The target is a Hedgehog/Intein (Hint) domain-containing protein from Rhodobacterales.

Target sequence: MSTPTPPTTSPTAAPRDWTCHVLRGADFRVVAGVNAGDALEAVEDLCPGDVYRLSDDGPAWRLAVREAGDDAARAGPATLSTAVARAVAAGSEIGAAGDRVVLEARLTLMAPDGGRAQILLIAVTSAEGEASDLRCALPLDPIEPGADYTLIGIDTDPGTVPLADVTSIAFGRGTAITLADGRQVPIEDLEPGMRVLTHNHGAQPLRWVARRTVRAVGASAPVVIGRGVLGNSADLVVSQHQRLFIYQRGADRIGRSADILVKAQYLVDGARVFIRKGGFCDWFTPVFDRHEVIYAEGIPAESLEVNDATRPGLPEEIAEQVAEQLPSLSHTTHPGTEPDAEELSRAGPDRFHRPGTWSDGQG

Starting minibinder: MKISPEELEKELKKIVKEFKEKGIPFDDLFEVLLDIEDEVLEEYADSEEYEDYKYVFEDIMVLVPREYLEGR

Here is the predicted structure of the unmutated complex.
């Protein structure tokens, strides 16, 4: 027997970036109890028994986080820990790059129906020490705006907390994804190794599809984009945070670009684009080696890179391959223009309709 | 001679139909479209109409899978 080839060296430990969506502490109010009138604040100020209400217009915000390469399992899901501070990464809607991200506690709330909902209390503090600390809530269970939640538990030593949903990229069950050969396949039927059509890089192998089932309440409720609104070939069901490419003609282009990135929630008009509340939603997130633009229901959609955010249901050998490559994936958003909510509100949702037909201009 | 964005759109649609008639695999067509896009956007990078050229390609690439695979 010949001597086996030496094993490939492990990748150098590198920092990894991931994203999650958080609620601002400032969007909560204590409506009854010791701290009545206060926002959701630092862990040392909290009092069990206080009743919190999330503002009706309190959106979830993208928090981009950088983990140091040595402190967490390289192959595991994104984590937060009270023992290890993280840093805000580029592309965050909260904090500035380099700010400290610290898990303060896992809070247990009593929902209006008497069930439990958990959130992670996170502090984002300026590296320079001059700005006030921000507090964010990462929901482990969906929080319904306008509902009253009673704080019943504060756990300041939750250990290392794995995060199941660290990306804004989520497509609903049944979403047709275009493969390299042009076939359309429901996202739940995709398997690792299938070659998916991407706008920038042609055929690219799918590494994994992360899956999560959530209650369709608050920020977790899906947006339904009616067939044809963006040129989509069927109704498109996406998370409220999903960014979609909107193509523009003529001199009135927002952001001076033919394409802009718009969060699905900003396209809602209550008619052809609406939030579907109630029940459960199955979310699927396709993962590639690089940030890719894929075709969902025939239109380009962001597949923002996700390094290991979701449920590993993979065979052991595939899980090892994905883990080996995950540190090389980066949190890179598409380099397009992303208008803010105020710019989009002024433009109105009808501005973004796009005809989706291959018409002959026979003259 | 320079081509307008509108003329480009018509020529691209013509190319797609010709490739379909010849039975060229979809992924080969898509790579050709990407190559053409790179060349055109480089040529017109300083044009006041640059974004209009970019729009043509982005629009065509949404529609190509539908047109190429229809009727089969």
């Amino acid at each position: 027997m010949s001597t086996p080839t030496p094993p490939t060296t492990s990748p150098t430990a590198a920092p990894r970036d991931w994203t999650c969506h958080v609620l601002r502490g400032a969007d909560f109010r204590v409506v009854a109890g010791v701290n009545a009138g206060d926002a959701l604040e630092a862990v040392e100020d909290l009092c069990p028994g206080d009743v919190y209400r999330l503002s009706d217009d309190g959106p979830a915000w993208r928090l981009a986080v950088r983990e140091a390469g040595d402190d967490a399992a390289r192959a595991g899901p994104a984590t937060l820990s009270t023992a290890v501070a993280r840093a805000v990464a580029a592309g965050s809607e909260i904090g500035a790059a380099g700010d400290r991200v610290v898990l303060e506690a896992r809070l247990t709330l009593m929902a209006p129906d008497g069930g439990r909902a958990q959130i992670l209390l996170i502090a984002v503090t300026s590296a320079e020490g001059e700005a006030s600390d921000l507090r964010c809530a990462l929901p482990l269970d969906p929080i319904e705006p306008g509902a009253d939640y009673t704080l019943i538990g504060i756990d300041t030593d939750p250990g290392t907390v794995p995060l199941a949903d660290v990306t804004s990229i989520a497509f609903g069950r049944g979403t047709a994804i275009t493969l390299a050969d042009g076939r359309q396949v429901p996202i739940e039927d995709l398997e690792p190794g299938m070659r998916v059509l991407t706008h920038n890089h042609g055929a690219q192998p799918l590494r994994w599809v992360a899956r999560r089932t959530v209650r369709a309440v608050g920020a977790s409720a899906p947006v339904v984009i009616g067939r044809g609104v963006l040129g989509n070939s069927a109704d498109l069901v996406v998370s409220q945070h999903q960014r979609l490419f909107i193509y523009q003609r003529g001199a009135d282009r927002i952001g001076r670009s033919a394409d802009i990135l718009v969060k699905a929630q900003y396209l809602v008009d209550g008619a052809r684009v609406f939030i579907r509340k109630g029940g459960f939603c199955d979310w699927f997130t396709p993962v590639f080696d690089r940030h890719e633009v894929i075709y969902a229901e025939g239109i380009p959609a962001e597949s923002l890179e996700v390094n290991d955010a979701t449920r590993p249901g993979l065979p052991e050998e595939i899980a090892e391959q994905v883990a080996e490559q995950l540190p090389s994936l980066s949190h890179t958003t598409h380099p397009g223009t992303e208008p803010d909510a105020e710019e989009l509100s002024r433009a109105g949702p009808d501005r973004f309709h796009r005809p989706g037909t291959w018409s002959d201009g026979q003259g | 001679m320079k081509i307008s964005p509108e003329e480009l759109e018509k020529e691209l649609k013509k190319i797609v139909k010709e490739f379909k008639e010849k039975g060229i695999p979809f992924d080969d067509l898509f790579e050709v479209l990407l190559d053409i896009e790179d060349e055109v956007l480089e040529e017109y990078a300083d044009s006041e109409e640059y974004e209009d050229y970019k729009y043509v390609f982005e629009d065509i690439m949404v529609l190509v899978p539908r047109e190429y695979l229809e009727g089969r």

Every complex described here is a computer model, and every binding outcome is a prediction rather than a measurement.

Good or bad for binding: E51D with D52K? In the binder's third helix, Glu51 lies against the target's Arg253, Ser257 and Ala258, hydrogen bonding to the Ala258 backbone, while Asp52 forms a salt bridge with Arg253.

Very bad, the prediction says, so the starting design remains the reference, the best so far. No reliable bound structure emerges. Lysine may repel Arg253, and the shorter aspartate may miss the backbone, but the effects cannot be separated.

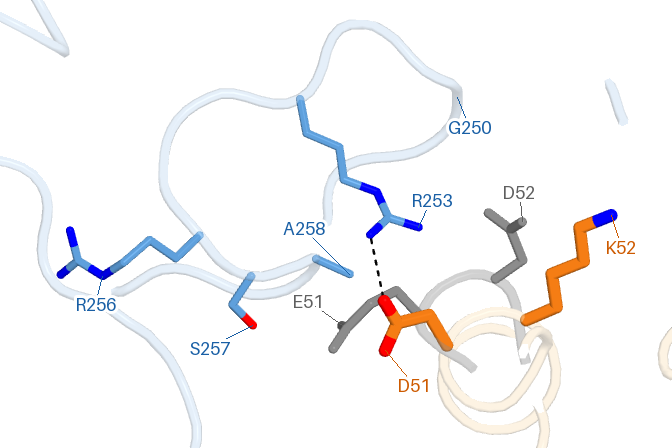
E51D and D52K near the target's Arg253, Ser257 and Ala258, with old side chains in gray, new ones in orange and target residues in blue. Throughout, dashed lines are the polar contacts of just the one model drawn; some don't hold up in repeat predictions, and the text doesn't count them.

Does D27E reduce the binder's hold on the target? Asp27, in the second helix, only grazes the target's Ala180.

No, the predicted hold becomes firmer, and this variant is the new reference. Glu27 forms a salt bridge with the target's Arg195, although the binder's Phe30 loses touch with Tyr295. One extra methylene probably brings the negative charge within reach of the arginine.

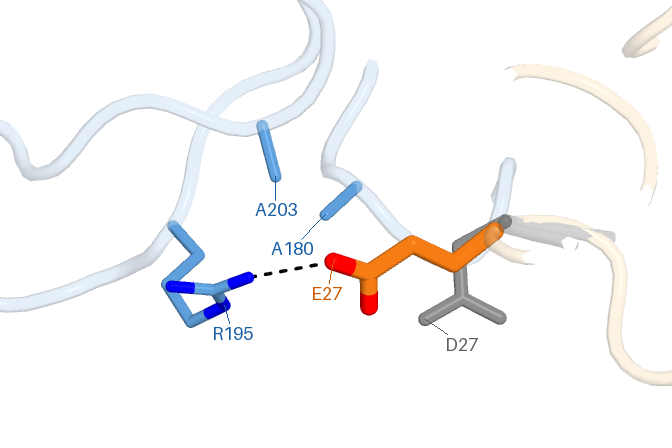
D27E with the target's Ala180, Arg195 and Ala203.

With F26Y and L63M, is binding tightened or loosened? Phe26, in the second helix, rests on the target's Ala180, Asp181, Gly182 and Leu197, and Leu63, in the third, on Thr357 and Trp358.

Greatly loosened, by the look of the model, and neither mutation is kept. The binder has no dependable placement, so there are no contacts to interpret. Tyrosine's hydroxyl might fit poorly against this patch, but methionine could also be responsible.

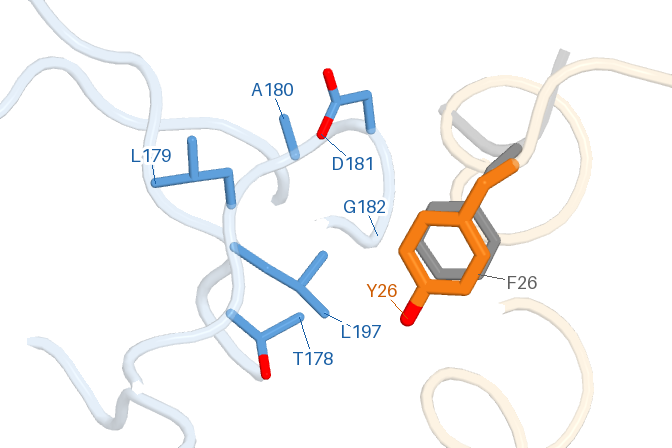
F26Y with the target's Ala180, Asp181, Gly182 and Leu197.

Would a variant with E58F and E67K be preferred over the reference? Both sit in the third helix. Glu58 hydrogen bonds to the target's His199 and Tyr247 but lies near the like-charged Asp259, while Glu67 leans on Trp358.

Yes, it is predicted to bind better and becomes the reference. Phe58 lies against His199, Tyr247 and Asp259, replacing a likely repulsion with aromatic packing. Lys67 keeps the Trp358 contact and adds a salt bridge to Asp360. Each mutation suits the local charge, and either or both could explain the gain.

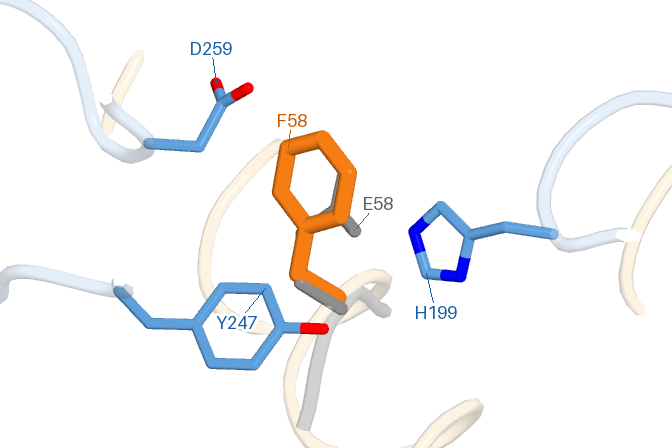
E58F with the target's His199, Tyr247 and Asp259.

Tighter or looser binding after F30M and F58H? Phe30, in the second helix, covers the target's Leu197 and Gly202, and Phe58 meets His199, Tyr247 and Asp259.

Looser in the prediction, so the reference stands. Met30 keeps Leu197 but loses Gly202. His58 retains its neighbors and even hydrogen bonds to His199. Giving up broad hydrophobic rings may cost more than that bond returns, though it is unclear which position matters.

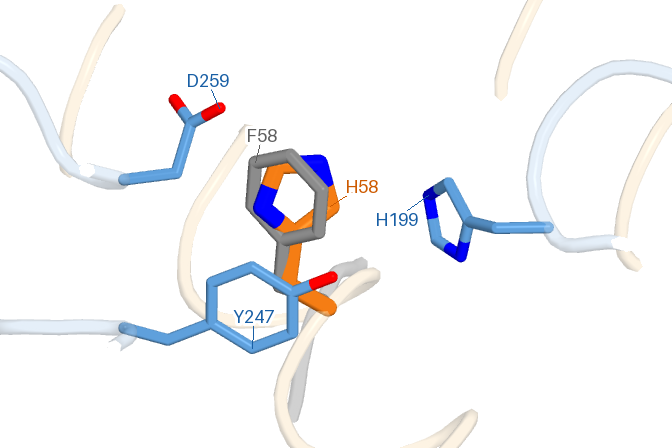
F58H with the target's His199, Tyr247 and Asp259.

Is E6D good or bad for binding? Glu6, in the first helix, has no lasting contact with the target.

Neither: predicted binding is about the same, and Glu6 stays. Asp6 makes no lasting contact either, so shortening this side chain presumably matters little.

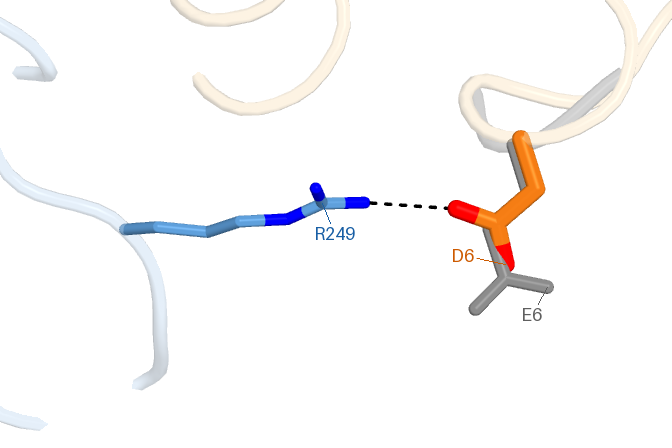
E6D with the target's Arg249.

Do E27L and V62L weaken the binder's grip? Glu27 pairs with the target's Arg195, while Val62, in the third helix, nestles against Tyr247, Pro300 and Pro355.

Yes, the modeled grip is much weaker, and both are dropped. Leu27 touches Ala180 and Ala203 but cannot form the salt bridge. Leu62 meets Ile299 and Arg354 in place of valine's partners. The lost charge pair and a poorer fit for the larger side chain at 62 may both contribute.

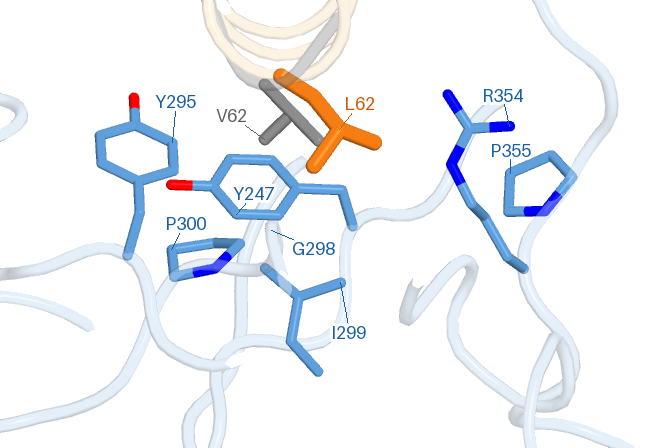
V62L with the target's Tyr247, Ile299, Pro300, Arg354 and Pro355.

Is binding tightened or loosened by L34W and E51P? Leu34, in the second helix, just brushes the target's loop from His199 to Gly202. Glu51 touches Arg253 and Ser257 and hydrogen bonds to the Ala258 backbone.

Sharply loosened, the prediction suggests, leaving the reference unchanged. The model cannot settle on a bound arrangement. Proline removes the glutamate side chain and can disturb a helix, while tryptophan may crowd the loop, but both explanations are guesses.

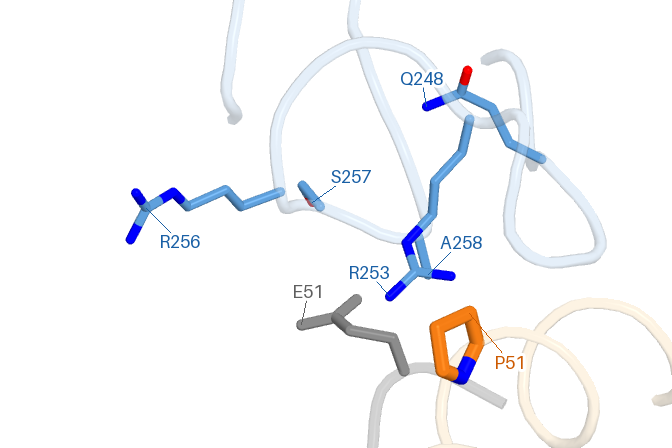
E51P with the target's Arg253, Ser257 and Ala258.

Would the E27W variant engage the target better than the reference, where Glu27 is paired with Arg195?

No, the reference is expected to bind far better and is retained. Trp27 lies on the target's Gly202 and Ala203, the salt bridge is gone, and the binder's Phe26 loses Asp181 and Gly182. This single mutation suggests that bulk cannot replace a well-placed charge here, and may unseat a neighbor.

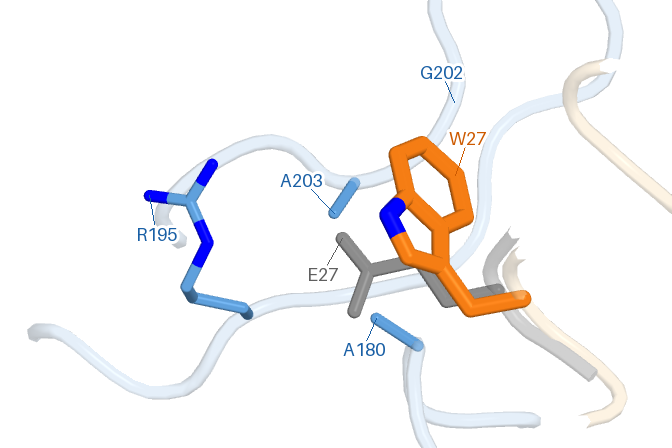
E27W with the target's Arg195, Gly202 and Ala203.

Tighter or looser after F26L? Phe26 spans the target's Asp181, Gly182 and Leu197.

Neither, really, in the model, so Phe26 stays. Leu26 touches only Asp181, and the binder's Phe30 trades Gly202 for Tyr295. The ring at 26 appears dispensable, although the contacts do not explain why less packing costs so little.

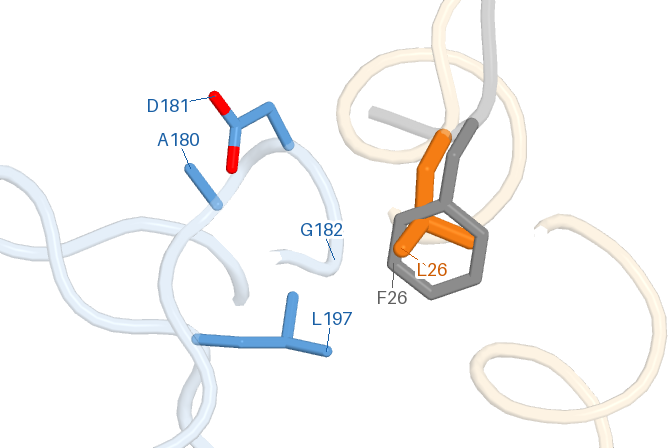
F26L with the target's Asp181, Gly182 and Leu197.

Good or bad for binding: D59E with L63N? In the third helix, Asp59 hydrogen bonds to the backbone of the target's Gly356, and Leu63 rests against Pro355 and Trp358.

Good, by prediction, and the pair enters the reference. Glu59 forms a salt bridge with Arg354, which the binder's Phe58 now touches too, while Asn63 stays on Trp358. The binder's Arg66 loses its hydrogen bonds to the target's backbone. Glutamate's reach may help, but aspartate also pairs with Arg354 in some models, and neither mutation is tested alone.

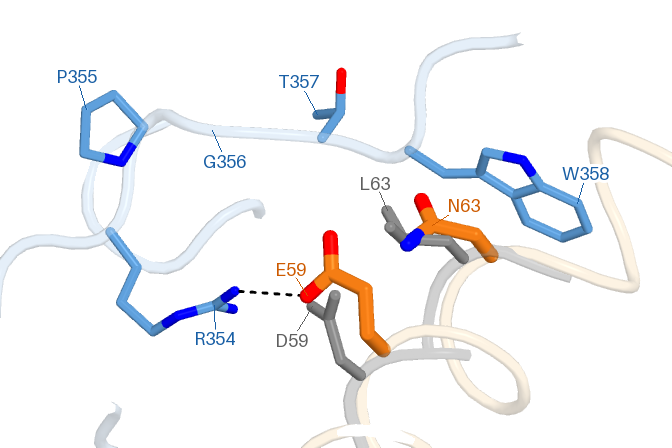
D59E and L63N with the target's Arg354, Pro355, Gly356 and Trp358.

Do V62L and N63M reduce the hold on the target? Val62 now sits against the target's Tyr295 and Pro300, and Asn63 against Trp358.

Yes, the computed hold is reduced, so neither is carried forward. Met63 still touches Trp358, and the binder's Arg66 regains its backbone bonds, but Leu62 again leaves Pro300 for Ile299. The repeat hints that valine fits this site better, though leucine never appears without a second mutation.

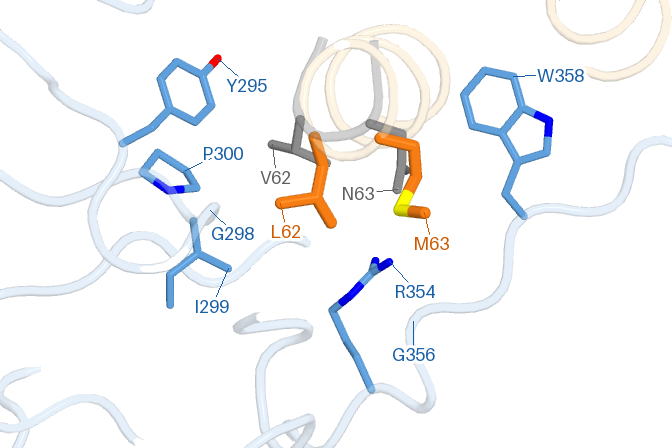
V62L and N63M with the target's Tyr295, Ile299, Pro300 and Trp358.

With L34S and N63F, does binding tighten or loosen? Leu34 contacts the target's Asn200, and Asn63 contacts Trp358.

It is predicted to loosen greatly, and the reference holds. Ser34 has no stable contact, and the binder's Phe30 slips off Gly202. Phe63 touches Gly356 as well as Trp358. The second helix may have lost support, or the new ring may be too bulky for its site.

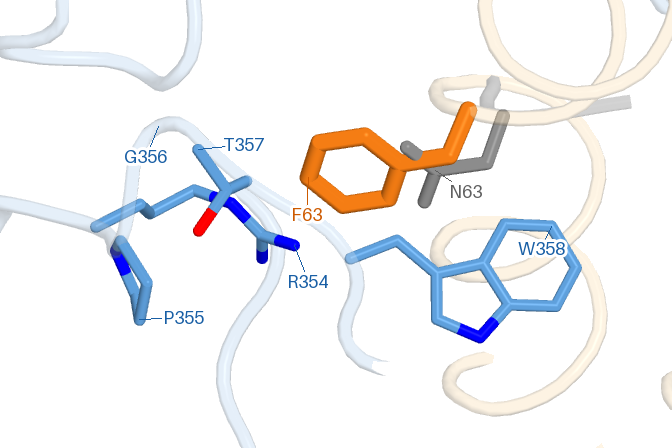
N63F with the target's Gly356 and Trp358.

Would F30Y with D38E be preferred over the reference? In the second helix, Phe30 covers the target's Leu197 and Gly202, while Asp38 makes no persistent contact.

No, neither design is predicted to bind clearly better, so the reference is kept. Tyr30 preserves the packing and hydrogen bonds to Tyr295 and the His199 backbone, while Glu38 stays out of contact. The new bonds may only repay the cost of taking the hydroxyl out of water.

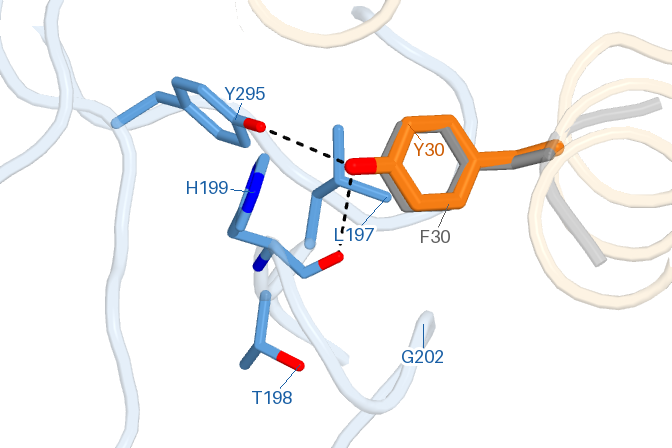
F30Y with the target's Leu197, His199, Gly202 and Tyr295.

The best design overall carries D27E, E58F, D59E, L63N and E67K. It is predicted to bind far better than the starting design, and its interface is modeled with confidence.

Final sequence: MKISPEELEKELKKIVKEFKEKGIPFEDLFEVLLDIEDEVLEEYADSEEYEDYKYVFFEIMVNVPRKYLEGR

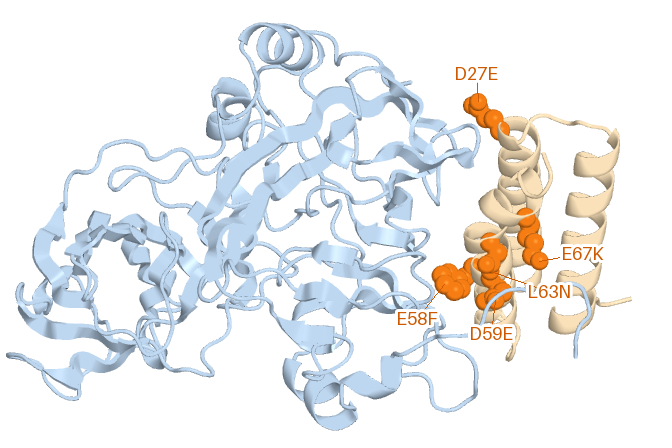
The final complex, with the target in pale blue, the binder in pale orange and the side chains that differ from the start as orange spheres.

For this target, the predictions favor charges that meet their opposites. The clearest case is the binder's Glu27, long enough to reach the target's Arg195. With less direct evidence, they favor binder Glu59 at Arg354, Lys67 at Asp360, and Glu51 and Asp52 beside Arg253.

They also favor packing of the right size: aromatic rings at binder position 30 on Leu197 and at 58 on Tyr247, compact Val62 on Pro300, and Leu34 by Asn200. Position 26 accepts phenylalanine or leucine. The target's Trp358 is surrounded by the binder's Lys13, Val16, Ile60, Asn63 and Lys67, of which the first three are untested.

The predictions argue against hydrophobic replacements at 27. From paired mutations only, they also caution against disturbing 51 and 52, enlarging 62, putting tyrosine at 26, methionine at 30 or histidine at 58, placing serine or tryptophan at 34, and using methionine or phenylalanine at 63.